Mutating a nanobody against a Streptomyces helicase associated domain protein

The starting design is a 122-residue nanobody that sets all three CDR loops against helices and adjoining loops of its target, a helicase associated domain-containing protein from the Streptomyces griseus group.

Target sequence: QAFERGLGALAQWVEREGADRPVPRGAVVQVAVDGEAEPVPVRLGVWISNTKARKDRLNTDQLTSLAKLGMAWAGPASAIATVPARHALQPAPPKKTHRSSV

Starting nanobody: EVQLQASGGGLVQAGGSLRLSCAASGSNFDIYLMAWYRQSPGKERELVAKSIAGLITYADSVKGRFTISNDAAKNTVDLQMNSLKPEDTAVYYCNARAKVRSGGLVRPADVWGQGTQVTVSS

The predicted pose of the binder on its target:
């Protein structure tokens, strides 16, 4: 929810300014929100900084979306470096799947 | 360089369905926005549906009837159009915005496909 509002603000900024320009630190974007009569200001520069600081909490889809919108720190090299070290720690499937006595 | 190829238009009776497809081809590009627009004679081109980094927007006139979907692996975007009405008659255009890598630089590209006619008869 909060992530989607920030991503929406970034998408609007990129659509207006282009994906090849850095987002200014003070950028603010007006975002339409369900249930609000008027657009809500989003402090995009602040949101980007906070989201970058917490990137380890983001899933692969979130990182991919951010990278597509010009956030190089969310790119495949960063995401790959964060993920491969823990590949063996998947959510626990049943470990009895290939018993030879079956 | 990015090219778009649209397909799927045609003639259909009111209440019917059509599926439009738009495929992007070329090299050294990453698409971040794919959209469908339409234009009826004498009217301005209007947004129908847009997908930008997974965020989807629909025009009010098509909500609940049209569904946009994309396949990033194939660089395609489809528009499923259900419960078609005569007022949906228009030329439909697909649009993509991309980052293009050339010579170590990244630049924006705004690319349009050729239109495909959709005609909905009463």
């Amino acid at each position: 929810q909060a992530f989607e509002r920030g991503l929406g603000a970034l998408a609007q900024w990129v659509e207006r300014e282009g994906a090849d320009r850095p987002v200014p630190r003070g950028a603010v974007v007006q975002v339409a929100v369900d249930g609000e009569a008027e657009p809500v200001p989003v402090r995009l520069g602040v949101w980007i900084s906070n989201t970058k600081a917490r990137k380890d909490r983001l899933n692969t889809d979130q990182l991919t979306s951010l990278a597509k919108l010009g956030m190089a720190w969310a790119g495949p090299a960063s995401a790959i470096a964060t993920v491969p070290a823990r590949h063996a720690l998947q959510p626990a499937p049943p470990k009895k799947t290939h018993r030879s006595s079956v | 360089e990015v090219q778009l190829q649209a397909s799927g238009g045609g003639l259909v009776q009111a209440g019917g369905s059509l599926r439009l497809s738009c495929a992007a081809s070329g090299s050294n590009f990453d698409i971040y926005l794919m959209a469908w627009y339409r234009q009826s004679p004498g009217k301005e081109r209007e947004l129908v549906a847009k997908s930008i980094a997974g965020l989807i927007t629909y025009a009010d006139s098509v909500k609940g009837r049209f569904t946009i979907s994309n396949d990033a692996a194939k660089n395609t975007v489809d528009l499923q159009m259900n419960s078609l009405k005569p007022e949906d008659t228009a030329v439909y255009y697909c649009n993509a915005r991309a980052k293009v890598r050339s010579g170590g630089l990244v630049r924006p590209a705004d690319v349009w496909g050729q239109g495909t006619q959709v005609t909905v008869s009463s």

Numbering runs sequentially along each chain, without an antibody scheme. The structures are computed, and so is every verdict on whether binding strengthens, weakens or holds; nothing is measured.

In CDR1, Y32 lies against target V14, A19 and K68, while L33 meets target E15. From CDR2, K50 forms a salt bridge with that glutamate, and I52, A53 and L55 cover target L7, A11, S65 and L69. CDR3 reaches the target backbone through R97 and K99 and rests P108 against target D20. Each round mutates the reference, the best nanobody so far.

Round 1 combines I31S, Y32D and L55T. In the reference, I31 grazes target K68, Y32 touches target V14, A19 and K68, and L55 leans on target L7. Predicted affinity falls sharply, and the variant cannot be placed reliably. Lost nonpolar surface is a plausible cause, though no single mutation can be blamed.

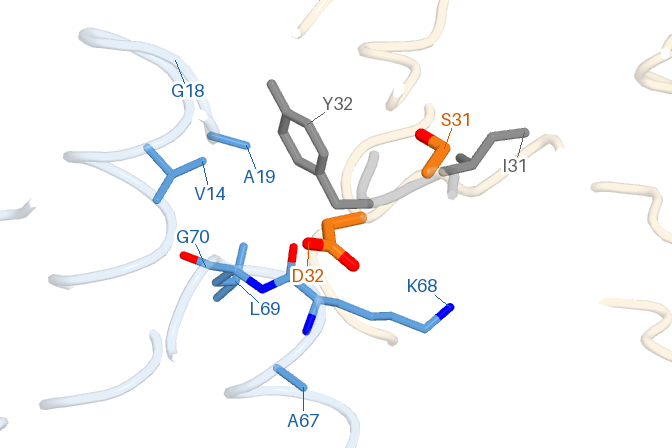
Y32D and I31S overlaid on the reference pose, with old side chains gray, new ones orange, and target residues including V14, A19 and K68 blue. Dashes in these pictures mark polar contacts in a single prediction; a bond that most other predictions lack is treated as absent in the text.

Round 2 makes Y32R alone, replacing the ring that lies among target V14, A19 and K68. The variant is predicted to bind far more weakly and has no dependable placement. Arginine is long but lacks the aromatic face, and its charge may be unwelcome beside target K68.

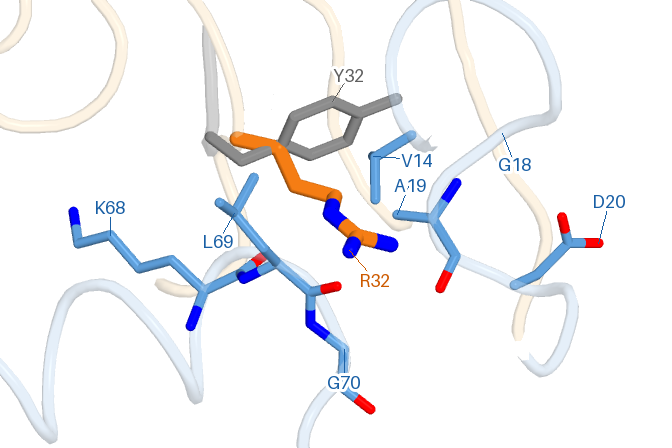
Y32R overlaid on the reference pose, near target V14, A19 and K68.

Round 3 brings together L55V, R107I and P108I. L55 contacts target L7, R107 has no consistent partner, and P108 meets target D20. Predicted affinity is lower, with the binding geometry uncertain. Valine may fall short of target L7, but the CDR3 mutations could equally be responsible.

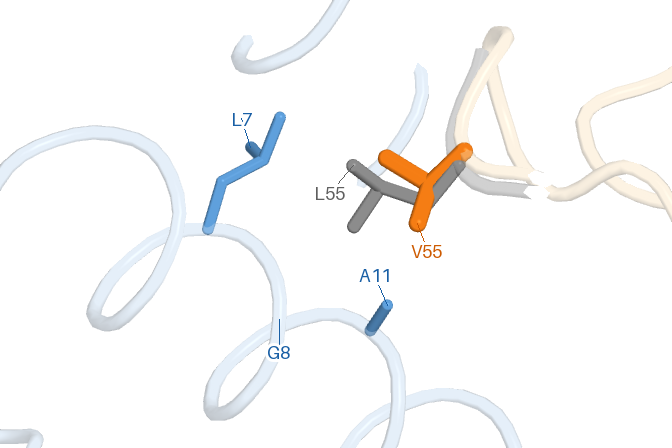
L55V overlaid on the reference pose, near target L7, G8 and A11.

Round 4 tries L105R, at a CDR3 position with no lasting hold on the target. Predicted affinity is essentially unchanged, and the starting design stays the reference. The arginine finds no partner either, which probably explains why so different a side chain is tolerated.

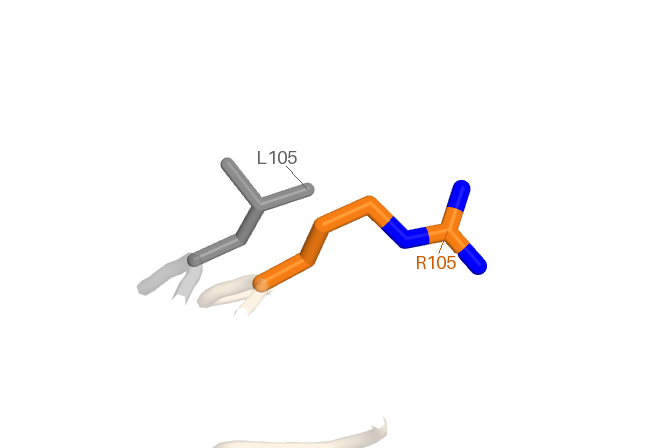
L105R, with no target residue near enough to draw.

In round 5, R97L replaces the arginine that hydrogen bonds to the backbone of target E15. The variant scores below the reference, and its position on the target is unresolved. A leucine side chain cannot donate that bond, and it also removes a positive charge near the glutamate.

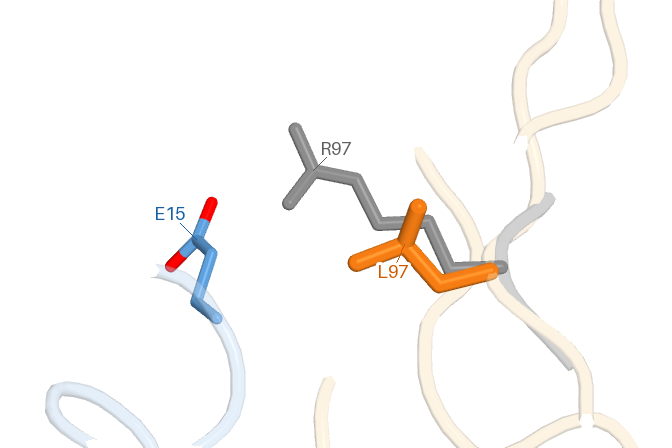
R97L overlaid on the reference pose, beside target E15.

Round 6 tests L55N, exchanging the leucine that touches target L7. Predicted affinity drops steeply, and no trustworthy complex emerges. Asparagine is similar in size but polar, so the result suggests that this spot on the target helix needs a hydrophobic partner.

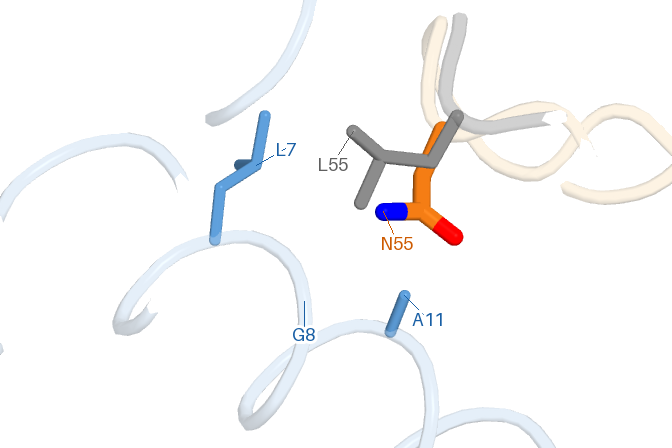
L55N beside target L7, G8 and A11.

Round 7 makes I31V, shortening a residue that only brushes target K68. The variant scores about level with the reference and is not kept. Valine has the same faint contact, so the extra carbon of isoleucine appears to contribute little.

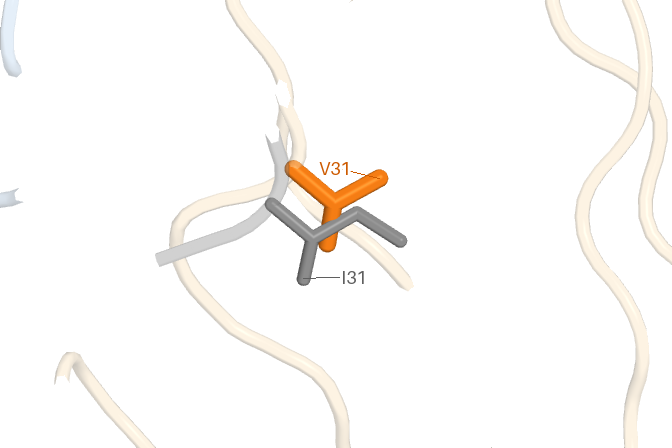
I31V, with no target residue within drawing distance.

Round 8 combines A53H, L55M and P108F. A53 sits against target S65 and L69, with a hydrogen bond from its backbone to S65; L55 touches target L7 and P108 target D20. Predicted affinity is much lower, and the modelled arrangement is unreliable. Histidine may crowd the space that alanine fills, although its effect cannot be separated from the others.

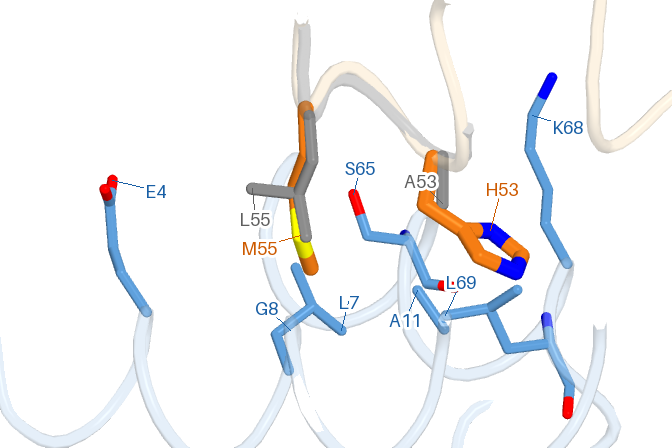
A53H and L55M overlaid on the reference pose, near target L7, S65 and L69.

Round 9 introduces K99P. The lysine lies along target A19 and hydrogen bonds to the backbone of target A67. This variant scores far below the reference, with no clear docking position. Proline has neither the reach nor a donor group for that bond, and it may also distort CDR3.

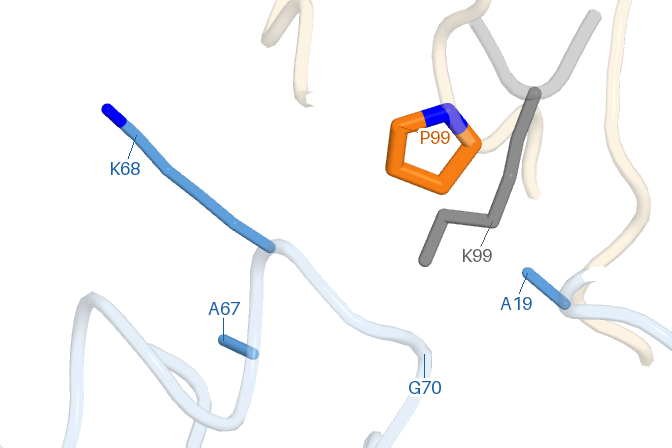
K99P with target A19, A67, K68 and G70.

In round 10, L55K again replaces the leucine next to target L7. Binding is predicted to be much weaker, and the complex is poorly defined. As with asparagine, a polar end group seems a bad substitute for leucine's branched hydrocarbon, even with target E4 nearby as a possible partner for lysine.

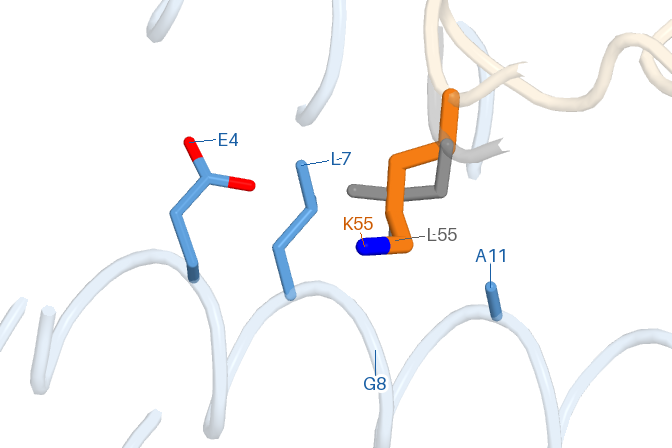
L55K near target E4, L7 and A11.

Round 11 makes P108E, exchanging the proline that rests against target D20. Predicted affinity rises, and this variant becomes the reference. E108 hydrogen bonds to the backbone of target A19, and its own backbone bonds to target D20. The nanobody also resettles, bringing R97 into closer contact with target E15. Unlike proline, glutamate has a backbone NH and a polar side chain, and the bonds these allow plausibly outweigh any repulsion from target D20.

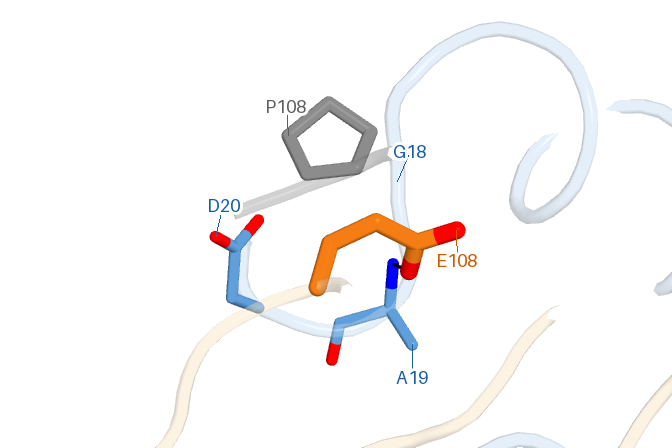
P108E against target G18, A19 and D20.

Round 12 applies Y32G to this reference, removing the side chain that spans target V14, A19 and K68. Predicted affinity falls a long way, and the variant finds no convincing position. Since glycine adds no charge, the loss suggests that the ring itself matters, though a looser CDR1 may contribute.

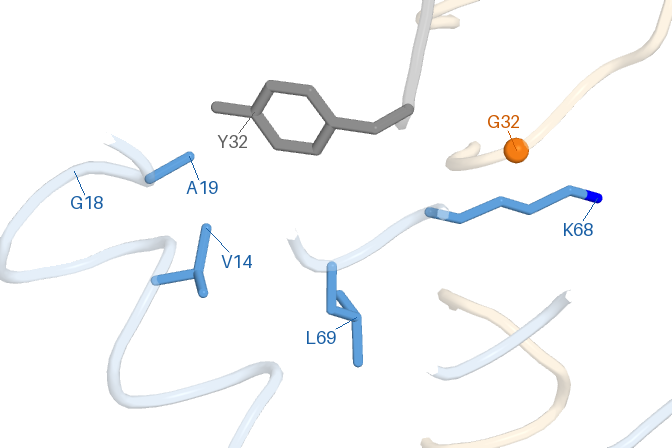
Y32G near target V14, A19, K68 and L69.

Round 13 tries A53I, enlarging the residue that sits against target S65 and L69 and bonds to S65 through its backbone. The variant scores well below the reference. The nanobody moves, and I53 touches target L7, K68 and L69 but loses S65, while L55 parts from target L7. New contacts of I52 with target E15 and K99 with target K68 do not compensate. The added bulk probably levers CDR2 out of its close fit.

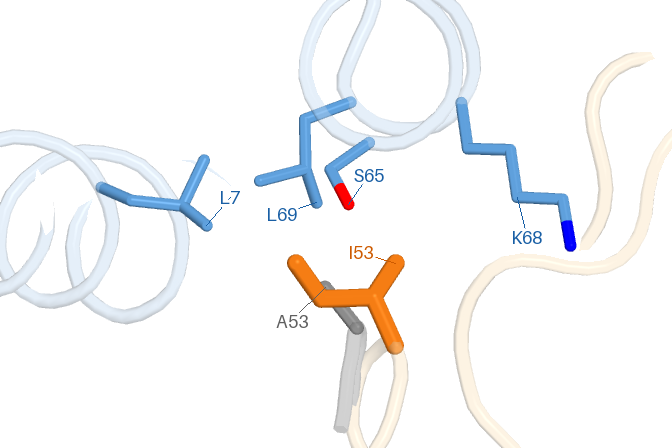
A53I with target L7, S65, K68 and L69, the old binder overlaid on the new pose.

Round 14 combines Y32K, R97Q and G104Y. Y32 contacts target V14, A19 and K68, R97 touches target E15 and bonds to its backbone, and G104 has no regular partner. Predicted affinity is far lower, with no credible placement. This agrees with the earlier losses at binder positions 32 and 97, but says little about G104Y itself.

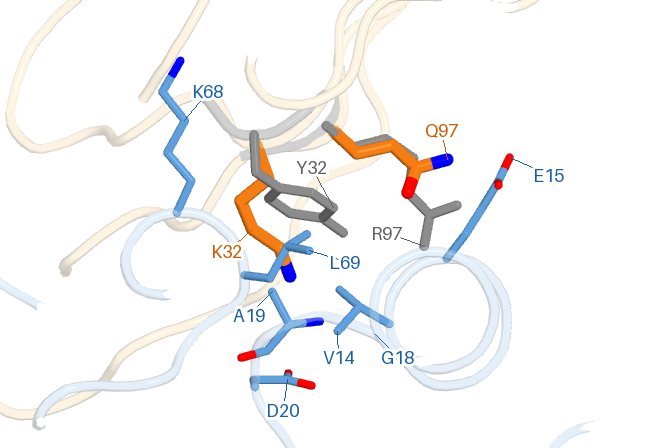
Y32K and R97Q overlaid on the reference pose, near target V14, E15, A19 and K68.

Round 15 joins I31V, L105R and E108D. I31 skims target K68, L105 makes no persistent contact, and E108 hydrogen bonds with target A19 and D20. The variant is predicted to bind more tightly, and all three mutations enter the reference. D108 keeps those bonds and also nestles against target G18, A19 and D20. In the adjusted pose, the V31 backbone bonds to target K68 and binder D30 forms a salt bridge with it. R97 gives up its extra contact with target E15, and R105 remains unengaged. Because I31V and L105R were each neutral earlier, a closer fit by the shorter aspartate is a reasonable guess, but this round does not isolate it.

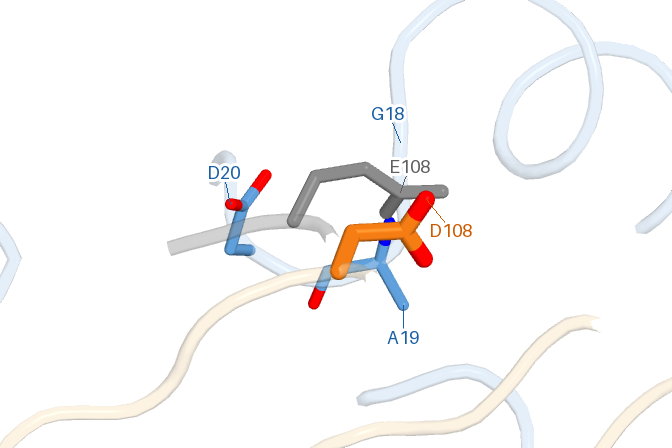
E108D against target G18, A19 and D20.

Round 16 tests D108I, replacing the aspartate that lies against target G18, A19 and D20 and bonds to the latter two. Predicted affinity is lower, so D108 stays. The nanobody sits differently, with isoleucine still touching target A19 and D20 but losing G18 and the hydrogen bonds. Isoleucine also has a backbone NH, so removing proline seems insufficient without a suitable polar side chain.

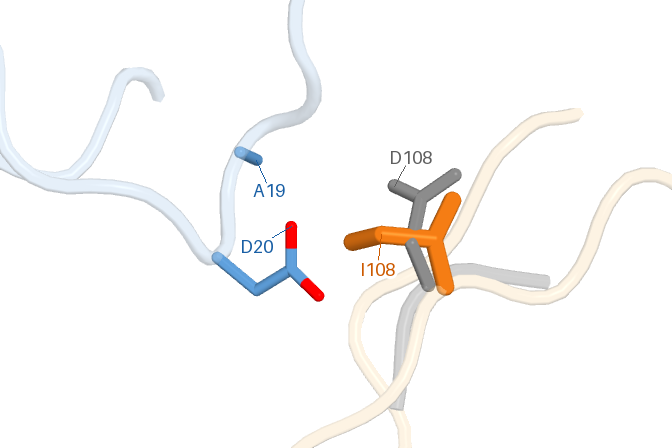
D108I beside target A19 and D20, the old binder overlaid on the new pose.

The best design overall comes from round 15 and differs from the start by I31V, L105R and P108D. Its predicted affinity is far higher than that of the starting design, although confidence in the modelled interface is only moderate.

Final nanobody: EVQLQASGGGLVQAGGSLRLSCAASGSNFDVYLMAWYRQSPGKERELVAKSIAGLITYADSVKGRFTISNDAAKNTVDLQMNSLKPEDTAVYYCNARAKVRSGGRVRDADVWGQGTQVTVSS

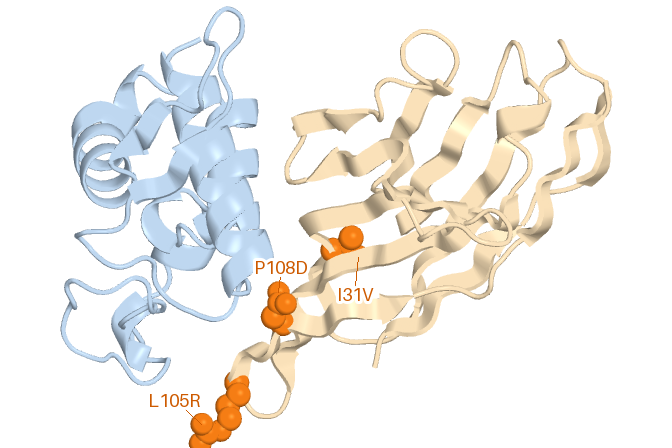
The final complex, with the target pale blue, the binder pale orange and the side chains that differ from the start as orange spheres.

For this target, the predictions favor a close-fitting nonpolar center bordered by hydrogen bonds. The binder does best with tyrosine at 32 against target V14, A19 and K68, a small residue at 53 beside target S65 and L69, and leucine at 55 against target L7. Its R97 and K99 supply long hydrogen bond donors for the target backbone at E15, A67 and K68. Binder position 108 favors an acidic side chain along the target's G18 to D20 loop, with aspartate in the best design. L33, I52 and the salt bridges from D30 to target K68 and K50 to target E15 also belong to the modelled interface, but their importance is untested.

Binder position 31 accepts isoleucine or valine, and 105 accepts leucine or arginine. The predictions argue against charged residues or glycine at 32, bulk at 53, polar residues at 55, and replacements at 97, 99 or 108 that give up hydrogen bonds to the target backbone.